# A nanobody against a putative addiction module antidote protein

The target, a putative addiction module antidote protein from Parachlamydiaceae: MRKLQSYKEQLVERLKDSEYASAYLKACLDESFETNDIGVFQLAIRNVVEAHGGMTEISSKIDVNRESFYKSLSEKGNAKFFTLANAIKACGLEMDFHPIGV

The starting nanobody: QVQLQESGGGLVQPGGSLRLSCAASGDVSSIILMGWYRQSPGKQRELVATITSRGYTFHVYSVKGRFTISRENAKNAWYLQMNSLKPEDTGVYYCHALFRDQSSSWGQGTQVTVSS

The two are predicted to dock like this:
């Protein structure tokens, strides 16, 4: 039984592993910087949200409107920094900074 | 489409070493995250290590300090150097690539057996 849309399902399943989700977000953030396109990172966060409770649960946790939250995490969305950061935190992840070269 | 082929698995005694290789055929420029997974008997496939296209690496706690993921761009390949092997490292090791379009490719797997 072959599902053509199964690659999204397989990705969401892998993203339930928080260590993979962390590496995935890093790779997509790097890609956003390389392409000058924040939409790559925003879509990546949406996929992680789907793996870690879904839009309804996560938007409730961070006290935002679900429809607006979904739209802001699109390729053409314009999510505010606190929206992105709070979504990442609600998924059990945090952002951290390391000096270049160390 | 990119195809992935692992090599370097085998039988080794505890404390020994193996180097796994993953060769990609096709357009590797679209790969944004490369990795190794393993599946032990009776368990689900689990992450071992990842490397991003920019060289950022991650290793799971159980292999940190013993395993090292690396990439060789000129050969379209990435590697897992496995040192100080333990019986609990026994399993089928799969290489994995995540592409920019969010699709993935898996290798067919290579058996690693660590036995006394």
């Amino acid at each position: 039984m072959r599902k053509l849309q199964s690659y999204k399902e397989q990705l969401v399943e892998r993203l339930k592993d928080s260590e993979y989700a962390s590496a995935y977000l890093k790779a997509c953030l790097d890609e956003s910087f390389e392409t000058n396109d924040i939409g790559v990172f925003q879509l990546a966060i949406r996929n992680v949200v789907e793996a870690h409770g879904g839009m309804t649960e996560i938007s409730s946790k961070i006290d935002v409107n679900r429809e607006s939250f979904y739209k802001s995490l699109s390729e053409k969305g314009n999510a505010k920094f606190f929206t992105l950061a709070n979504a990442i935190k609600a998924c059990g992840l945090e952002m951290d900074f390391h000096p270049i070269g160390v | 489409q990119v195809q992935l082929q692992e090599s370097g698995g085998g039988l080794v005694q505890p404390g020994g070493s193996l180097r796994l290789s993953c060769a990609a055929s096709g357009d590797v420029s679209s790969i944004i995250l490369m990795g190794w997974y393993r599946q032990s008997p009776g368990k689900q496939r689990e992450l071992v290590a990842t490397i991003t296209s920019r060289g950022y690496t991650f290793h799971v706690y159980s292999v940190k300090g013993r395993f090292t993921i690396s990439r060789e761009n000129a050969k379209n390949a990435w590697y897992l150097q496995m040192n100080s092997l333990k019986p609990e490292d026994t399993g089928v090791y799969y290489c994995h690539a995540l592409f920019r379009d969010q699709s993935s490719s898996w290798g067919q797997g290579t058996q690693v057996t660590v036995s006394s």

The site is mostly helical. The target's Y7, L11, R14, Y20 and Y24 face the nanobody's CDR3, its small A23 and A27 lie under CDR1 and CDR2, and its charged E19, K26, D30 and E31 line the edges. Nanobody residues are numbered sequentially along the chain.

All structures and changes in binding described here are computed, and none is measured. Each trial alters the template, meaning the best design so far, and every change is in the binder.

## CDR3 near the target's R14

The first trial, S104Q, replaces a CDR3 serine that hydrogen-bonds to the target's R14. Against the template, the variant is predicted to lose on affinity. The glutamine only grazes the target's Q10, L11, R14 and Y20, and the binder's H96 loses touch with R14. The longer side chain probably unsettles the arrangement around that arginine.

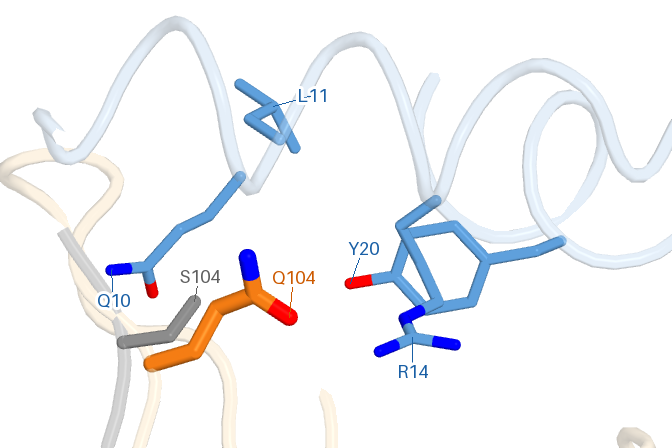
S104Q beside the target's Q10, L11, R14 and Y20, with the old side chain gray, the new one orange and target residues blue. Throughout, dashed lines are the polar contacts of just the one model drawn; only those that persist from model to model count as bonds in the text.

L98R puts a charge in place of a CDR3 leucine that rests against the target's Y24. Carrying it, the binder is severely impaired in predicted binding. The arginine reaches the target's L11 and hydrogen-bonds to Y20, but sits close to the positive R14, which again parts from the binder's H96. Repulsion and the lost leucine packing are likely costs.

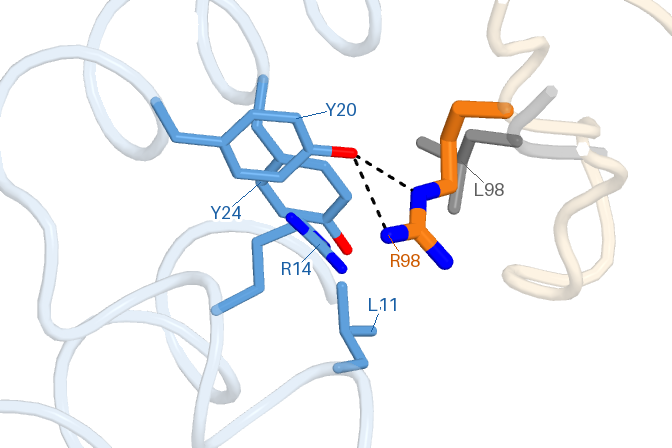
L98R with the target's L11, R14, Y20 and Y24.

## CDR1 and the floor of the interface

I32L moves the branch point of a CDR1 side chain lying on the target's A27. Introducing it is predicted to raise binding, and it enters the template. The leucine keeps A27 and also reaches the target's E31, while the binder's framework V60 meets E19. Branching farther from the backbone may let it fit the helix better.

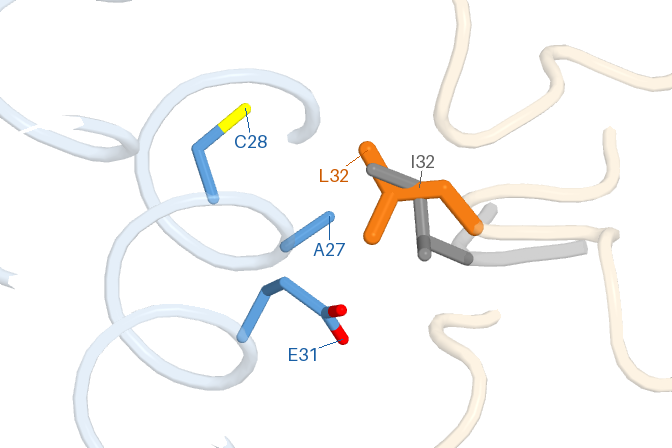
I32L with the target's A27, C28 and E31.

F58Y+H96R alters a CDR2 phenylalanine that now has no steady contact and the CDR3 histidine lying against the target's R14. Against the template, the pair loses heavily on predicted affinity. No reliable bound arrangement emerges. An arginine facing R14 is a plausible culprit, but the two changes cannot be separated.

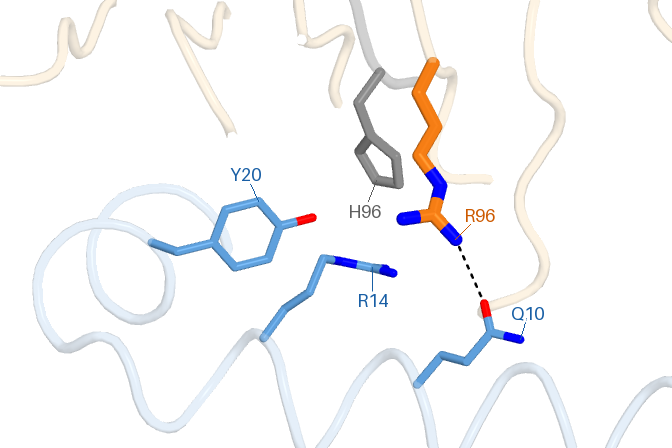
H96R with the target's Q10, R14 and Y20.

H96Q swaps that same histidine, the neighbor of the target's R14, for a flexible amide. With it, the binder is impaired in modelled binding. The glutamine still touches R14, and the binder's S104 regains its hydrogen bond there, but L32 and V60 lose the target's A27 and E19. The histidine may help set how the whole nanobody sits.

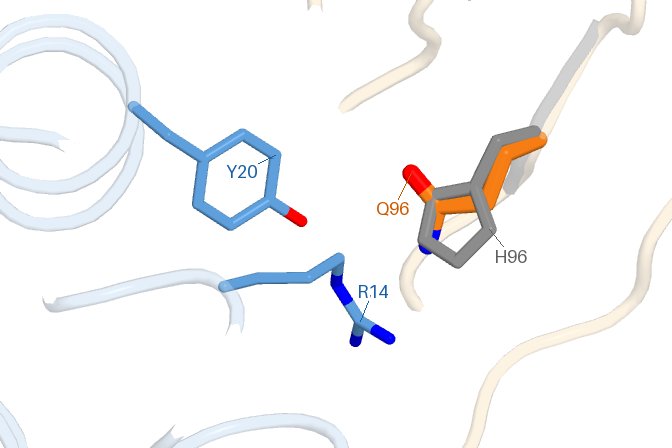
H96Q with the target's R14 and Y20.

L33A trims a CDR1 leucine that spans the target's Y20, A23 and A27. Introducing it is expected to lower binding sharply. The complex can no longer be modelled with confidence. Target alanines offer little bulk, so the binder probably has to supply the nonpolar filling here, and a methyl group is too little.

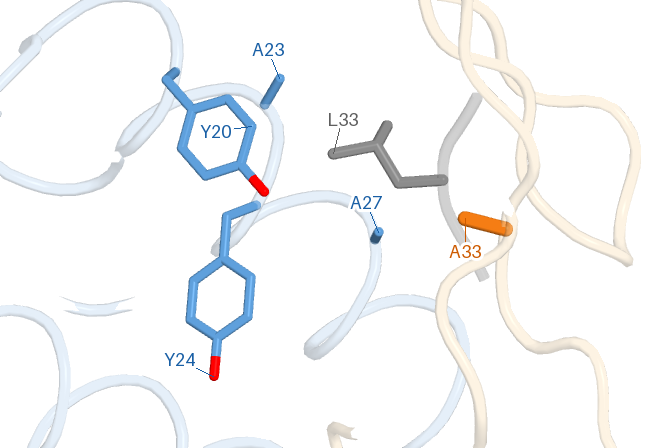
L33A with the target's Y20, A23, Y24 and A27.

H96F puts a larger, nonpolar ring in place of the histidine beside the target's R14. The variant falls far behind the template on predicted affinity. The phenylalanine contacts the target's Y20 instead, the binder's S104 and W106 engage R14, and L32 loses A27. Taken with the glutamine result, this suggests the position wants a ring that is both compact and polar.

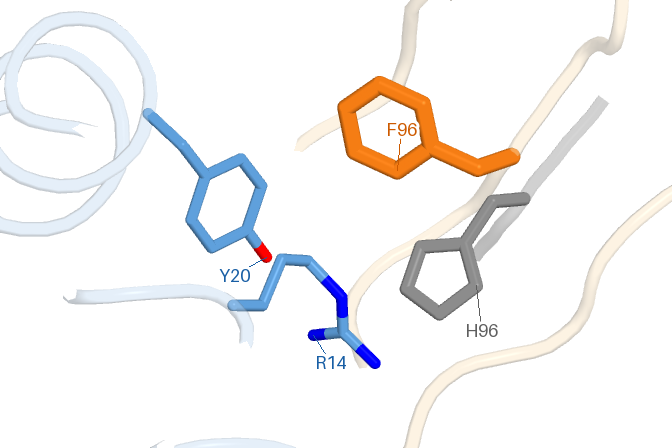
H96F with the target's R14 and Y20.

S103K lengthens and charges a CDR3 serine that touches the target's Y7. Carrying it, the binder is predicted to bind less well. The lysine keeps Y7 and finds no new partner, while the binder's L32 and V60 lose the target's A27 and E19. The local contacts do not explain the loss.

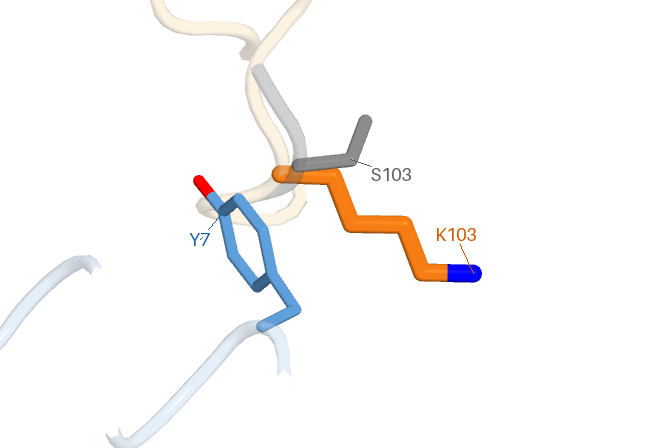
S103K with the target's Y7.

L98F enlarges the leucine that rests on the target's Y24. Introducing it lowers computed binding greatly. The ring touches both L11 and Y24 of the target, and the binder's Q102 hydrogen-bonds to the target's N47. However, the binder's L32 loses A27, and its L47 and V60 lose E19. The extra bulk may lever the rest of the interface out of place.

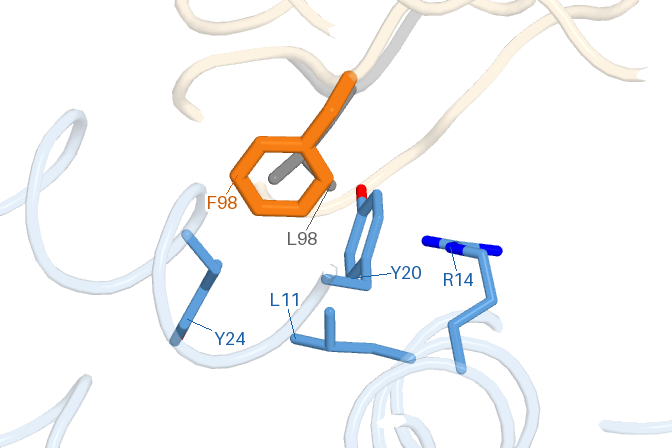
L98F with the target's L11, R14, Y20 and Y24.

L33R places a long, charged side chain where leucine covers the target's Y20, A23 and A27. Against the template, the variant is predicted to lose badly on affinity. It has no dependable placement on the target. This patch offers no obvious partner for a buried charge, and the alanine and arginine results together point to a need for nonpolar bulk.

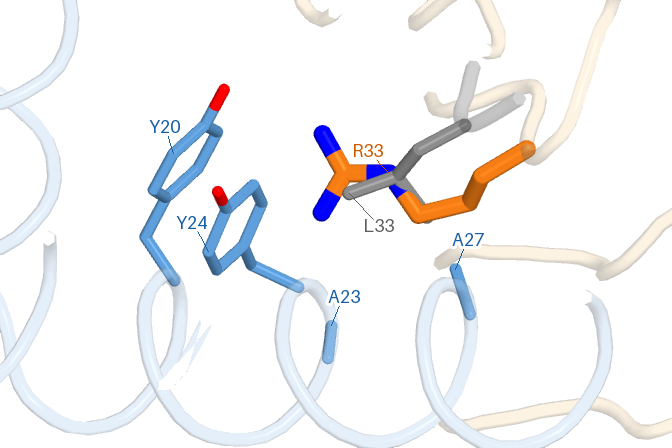
L33R with the target's Y20, A23, Y24 and A27.

## Charged residues at the rim

L32E+R100F replaces the leucine touching the target's A27 and E31, along with the CDR3 arginine that forms a salt bridge to E31. Carrying both, the binder is strongly impaired in predicted binding. How it would dock is left uncertain. The pair removes a positive partner from E31 and puts a negative charge nearby, and either could be responsible.

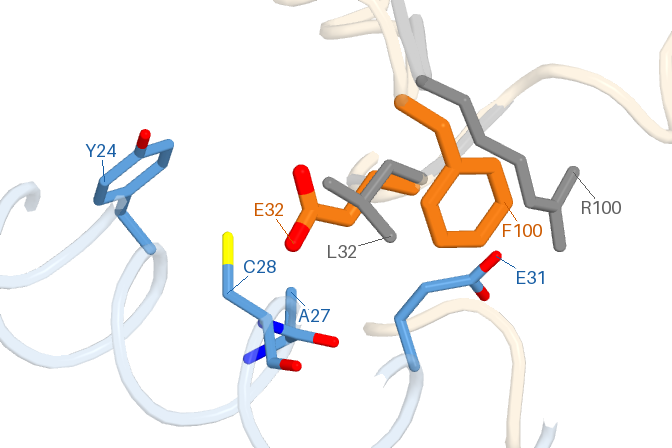
L32E+R100F, laid onto the earlier design's pose, with the target's Y24, A27, C28 and E31.

S104E puts an acid in place of a serine that, in this template, only brushes the target's Y7, Q10 and R14. Introducing it is predicted to lower binding steeply. The glutamate does form a salt bridge with R14, and the binder's R100 forms one with the target's D37. Yet the binder's H96, L32 and V60 lose R14, A27 and E19 respectively. As with glutamine, a longer residue here seems to disrupt the histidine's contact, and the charge pairs do not compensate.

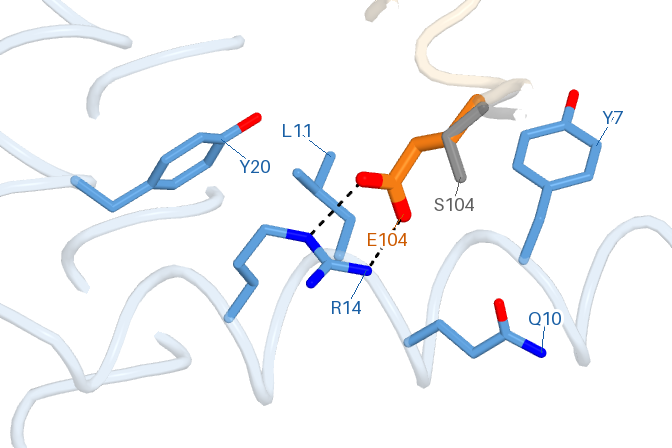
S104E with the target's Y7, Q10, L11, R14 and Y20.

## CDR2 and CDR3 along the target's helix

T50I makes a CDR2 threonine over the target's A23 larger and nonpolar. The variant roughly ties with the template on predicted affinity and is not carried forward. The isoleucine adds the target's Y20, and the binder's L98 reaches L11, but L32 loses E31, and L47 and V60 lose E19. The gains and losses appear to cancel.

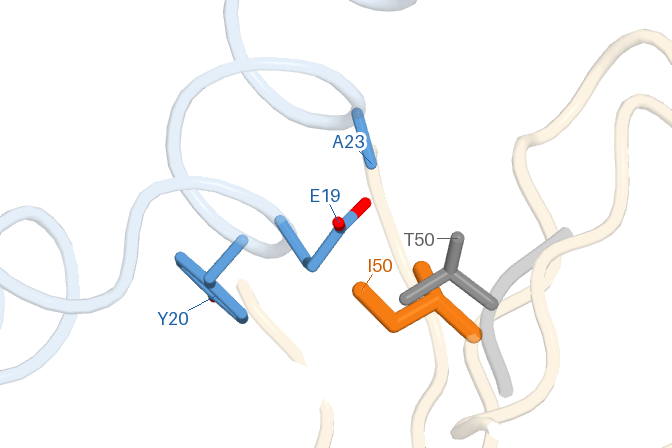
T50I with the target's E19, Y20 and A23.

T52M+Y56V changes two CDR2 residues, a threonine on the target's A27 and a tyrosine against its K26. With both, the binder is greatly impaired in modelled binding. The methionine touches A23 and A27, the valine holds no steady contact, and the nanobody shifts. Its Y37 meets the target's R14 and its R54 pairs with D30, but L33 leaves Y20 and A23, and L32 leaves A27. Crowding at 52 could drive this, though the missing tyrosine may contribute.

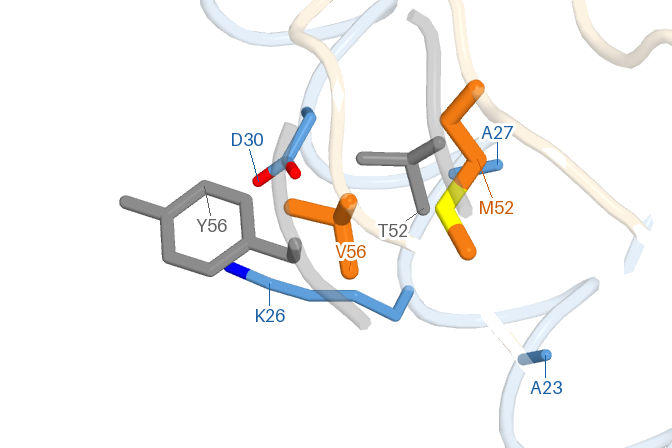
T52M+Y56V with the target's A23, K26, A27 and D30.

L98T makes the leucine against the target's Y24 shorter and more polar. Introducing it is expected to lower binding drastically. The modelling settles on no convincing complex. Threonine probably lacks the reach and nonpolar surface needed to cover the tyrosine.

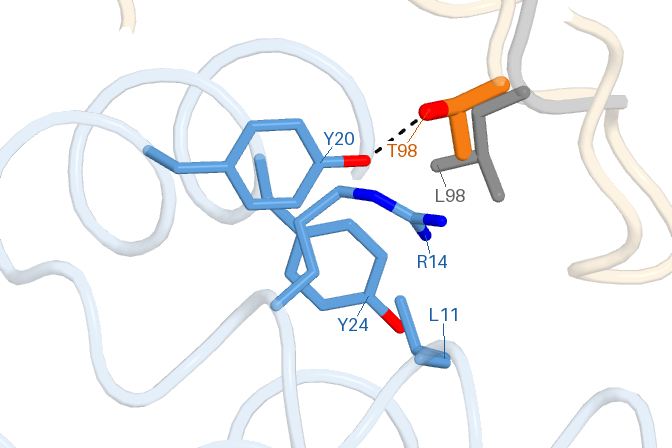
L98T with the target's L11, R14, Y20 and Y24.

L98I keeps the size and nonpolar character of that leucine on the target's Y24, altering only its branching. Against the template, the variant loses by a wide margin on predicted affinity. Its position on the target is again unresolved. Since arginine, phenylalanine and threonine also fare poorly, the likely requirement is leucine's particular shape.

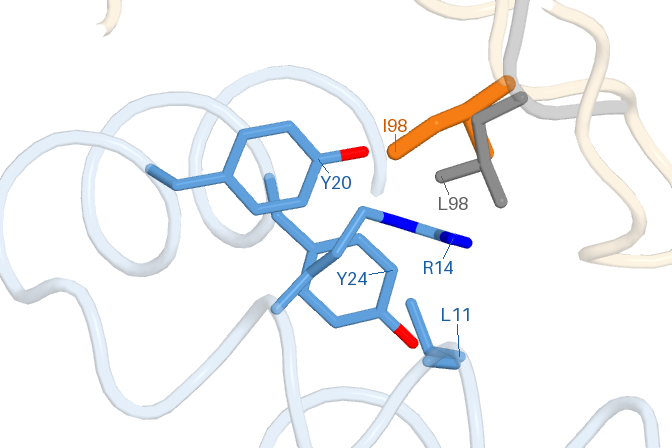
L98I with the target's L11, R14, Y20 and Y24.

T52Y+S104I enlarges both the threonine on the target's A27 and the serine loosely adjoining its Y7, Q10 and R14. Carrying the pair, the binder is predicted to bind far less well. The tyrosine touches the target's K26 and A27, and the isoleucine touches Q10. The binder's H96 engages Y20, its R54 trades E34 for D30, and L32 and V60 lose A27 and E19. Added bulk at either position could be the cause.

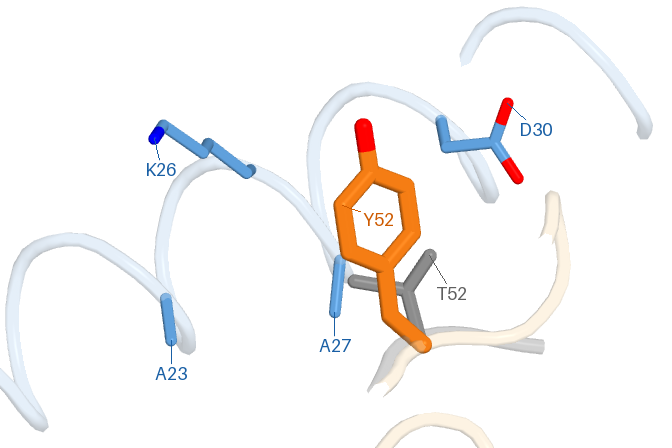
T52Y with the target's A23, K26, A27 and D30.

R54Y+Y56S replaces a CDR2 arginine that touches the target's D30 and forms a salt bridge with E34, plus the tyrosine against K26. Introducing the pair raises predicted binding, and both changes join the template. The new tyrosine lies across the target's D30, E31 and E34 and hydrogen-bonds to E31, while the serine keeps K26. The binder's L98 gains L11, although L33 loses A27 and Q102 loses its hydrogen bond to Y24. A broad ring may suit this edge better than an exposed salt bridge, but neither change is tested alone.

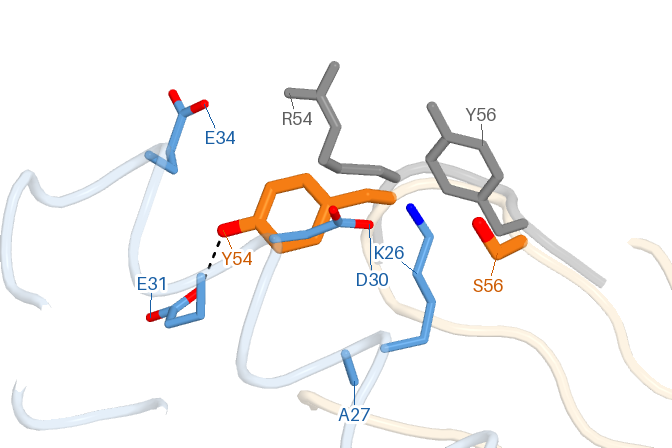
R54Y+Y56S with the target's K26, A27, D30, E31 and E34.

T52S removes a methyl group from the threonine on the target's A27. Against the template, the variant wins on predicted affinity and is kept. The serine still touches A27, so the contacts give no clear explanation. A smaller residue may let CDR2 settle more comfortably, which would fit the losses of the pairs containing methionine or tyrosine here.

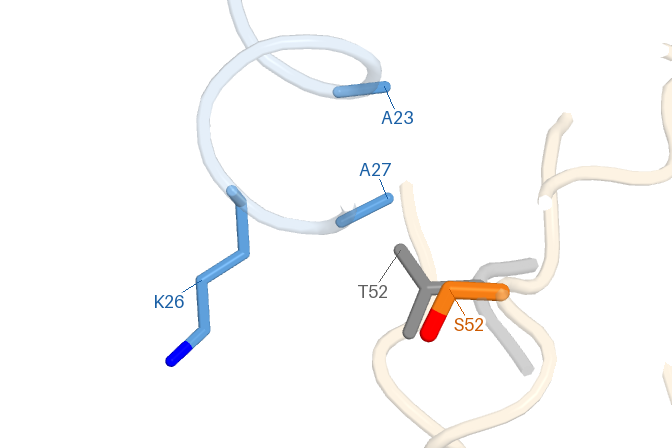
T52S with the target's A23, K26 and A27.

## The whole interface

The best design carries I32L+T52S+R54Y+Y56S. Its complex is modelled with confidence, and it is predicted to bind far better than the starting nanobody.

Its sequence: QVQLQESGGGLVQPGGSLRLSCAASGDVSSILLMGWYRQSPGKQRELVATISSYGSTFHVYSVKGRFTISRENAKNAWYLQMNSLKPEDTGVYYCHALFRDQSSSWGQGTQVTVSS

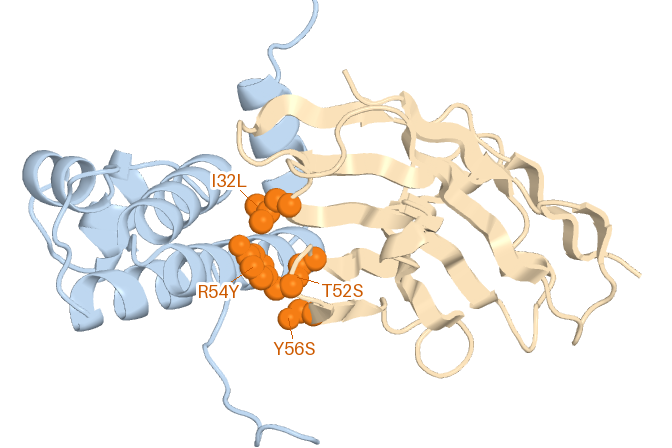
The final complex, with the target pale blue, the binder pale orange and the side chains that differ from the start as orange spheres.

The predictions favor a nonpolar center built from the binder's leucines: L32 on the target's A27, L33 over Y20, A23 and Y24, and L98 against L11 and Y24. They disfavor shrinking or charging position 33, and every replacement tried at 98, even isoleucine. Position 50 accepts threonine or isoleucine, and the binder's L47, F58 and V60 flank the target's E19.

Near the target's R14, the models prefer histidine at binder position 96, which both touches and hydrogen-bonds to the arginine, and small serines at 103 and 104. Along CDR2 they favor serine at 52, with tyrosine at 54 over the acidic edge and serine at 56, which in the final complex touches the target's K26 and hydrogen-bonds to D30. The binder's R100 keeps its salt bridge to E31, though its value is never isolated.

The things to avoid, by these predictions, are positive charge near the target's R14, buried charge over its alanines, and larger side chains that gain a local contact while unseating the rest of the interface.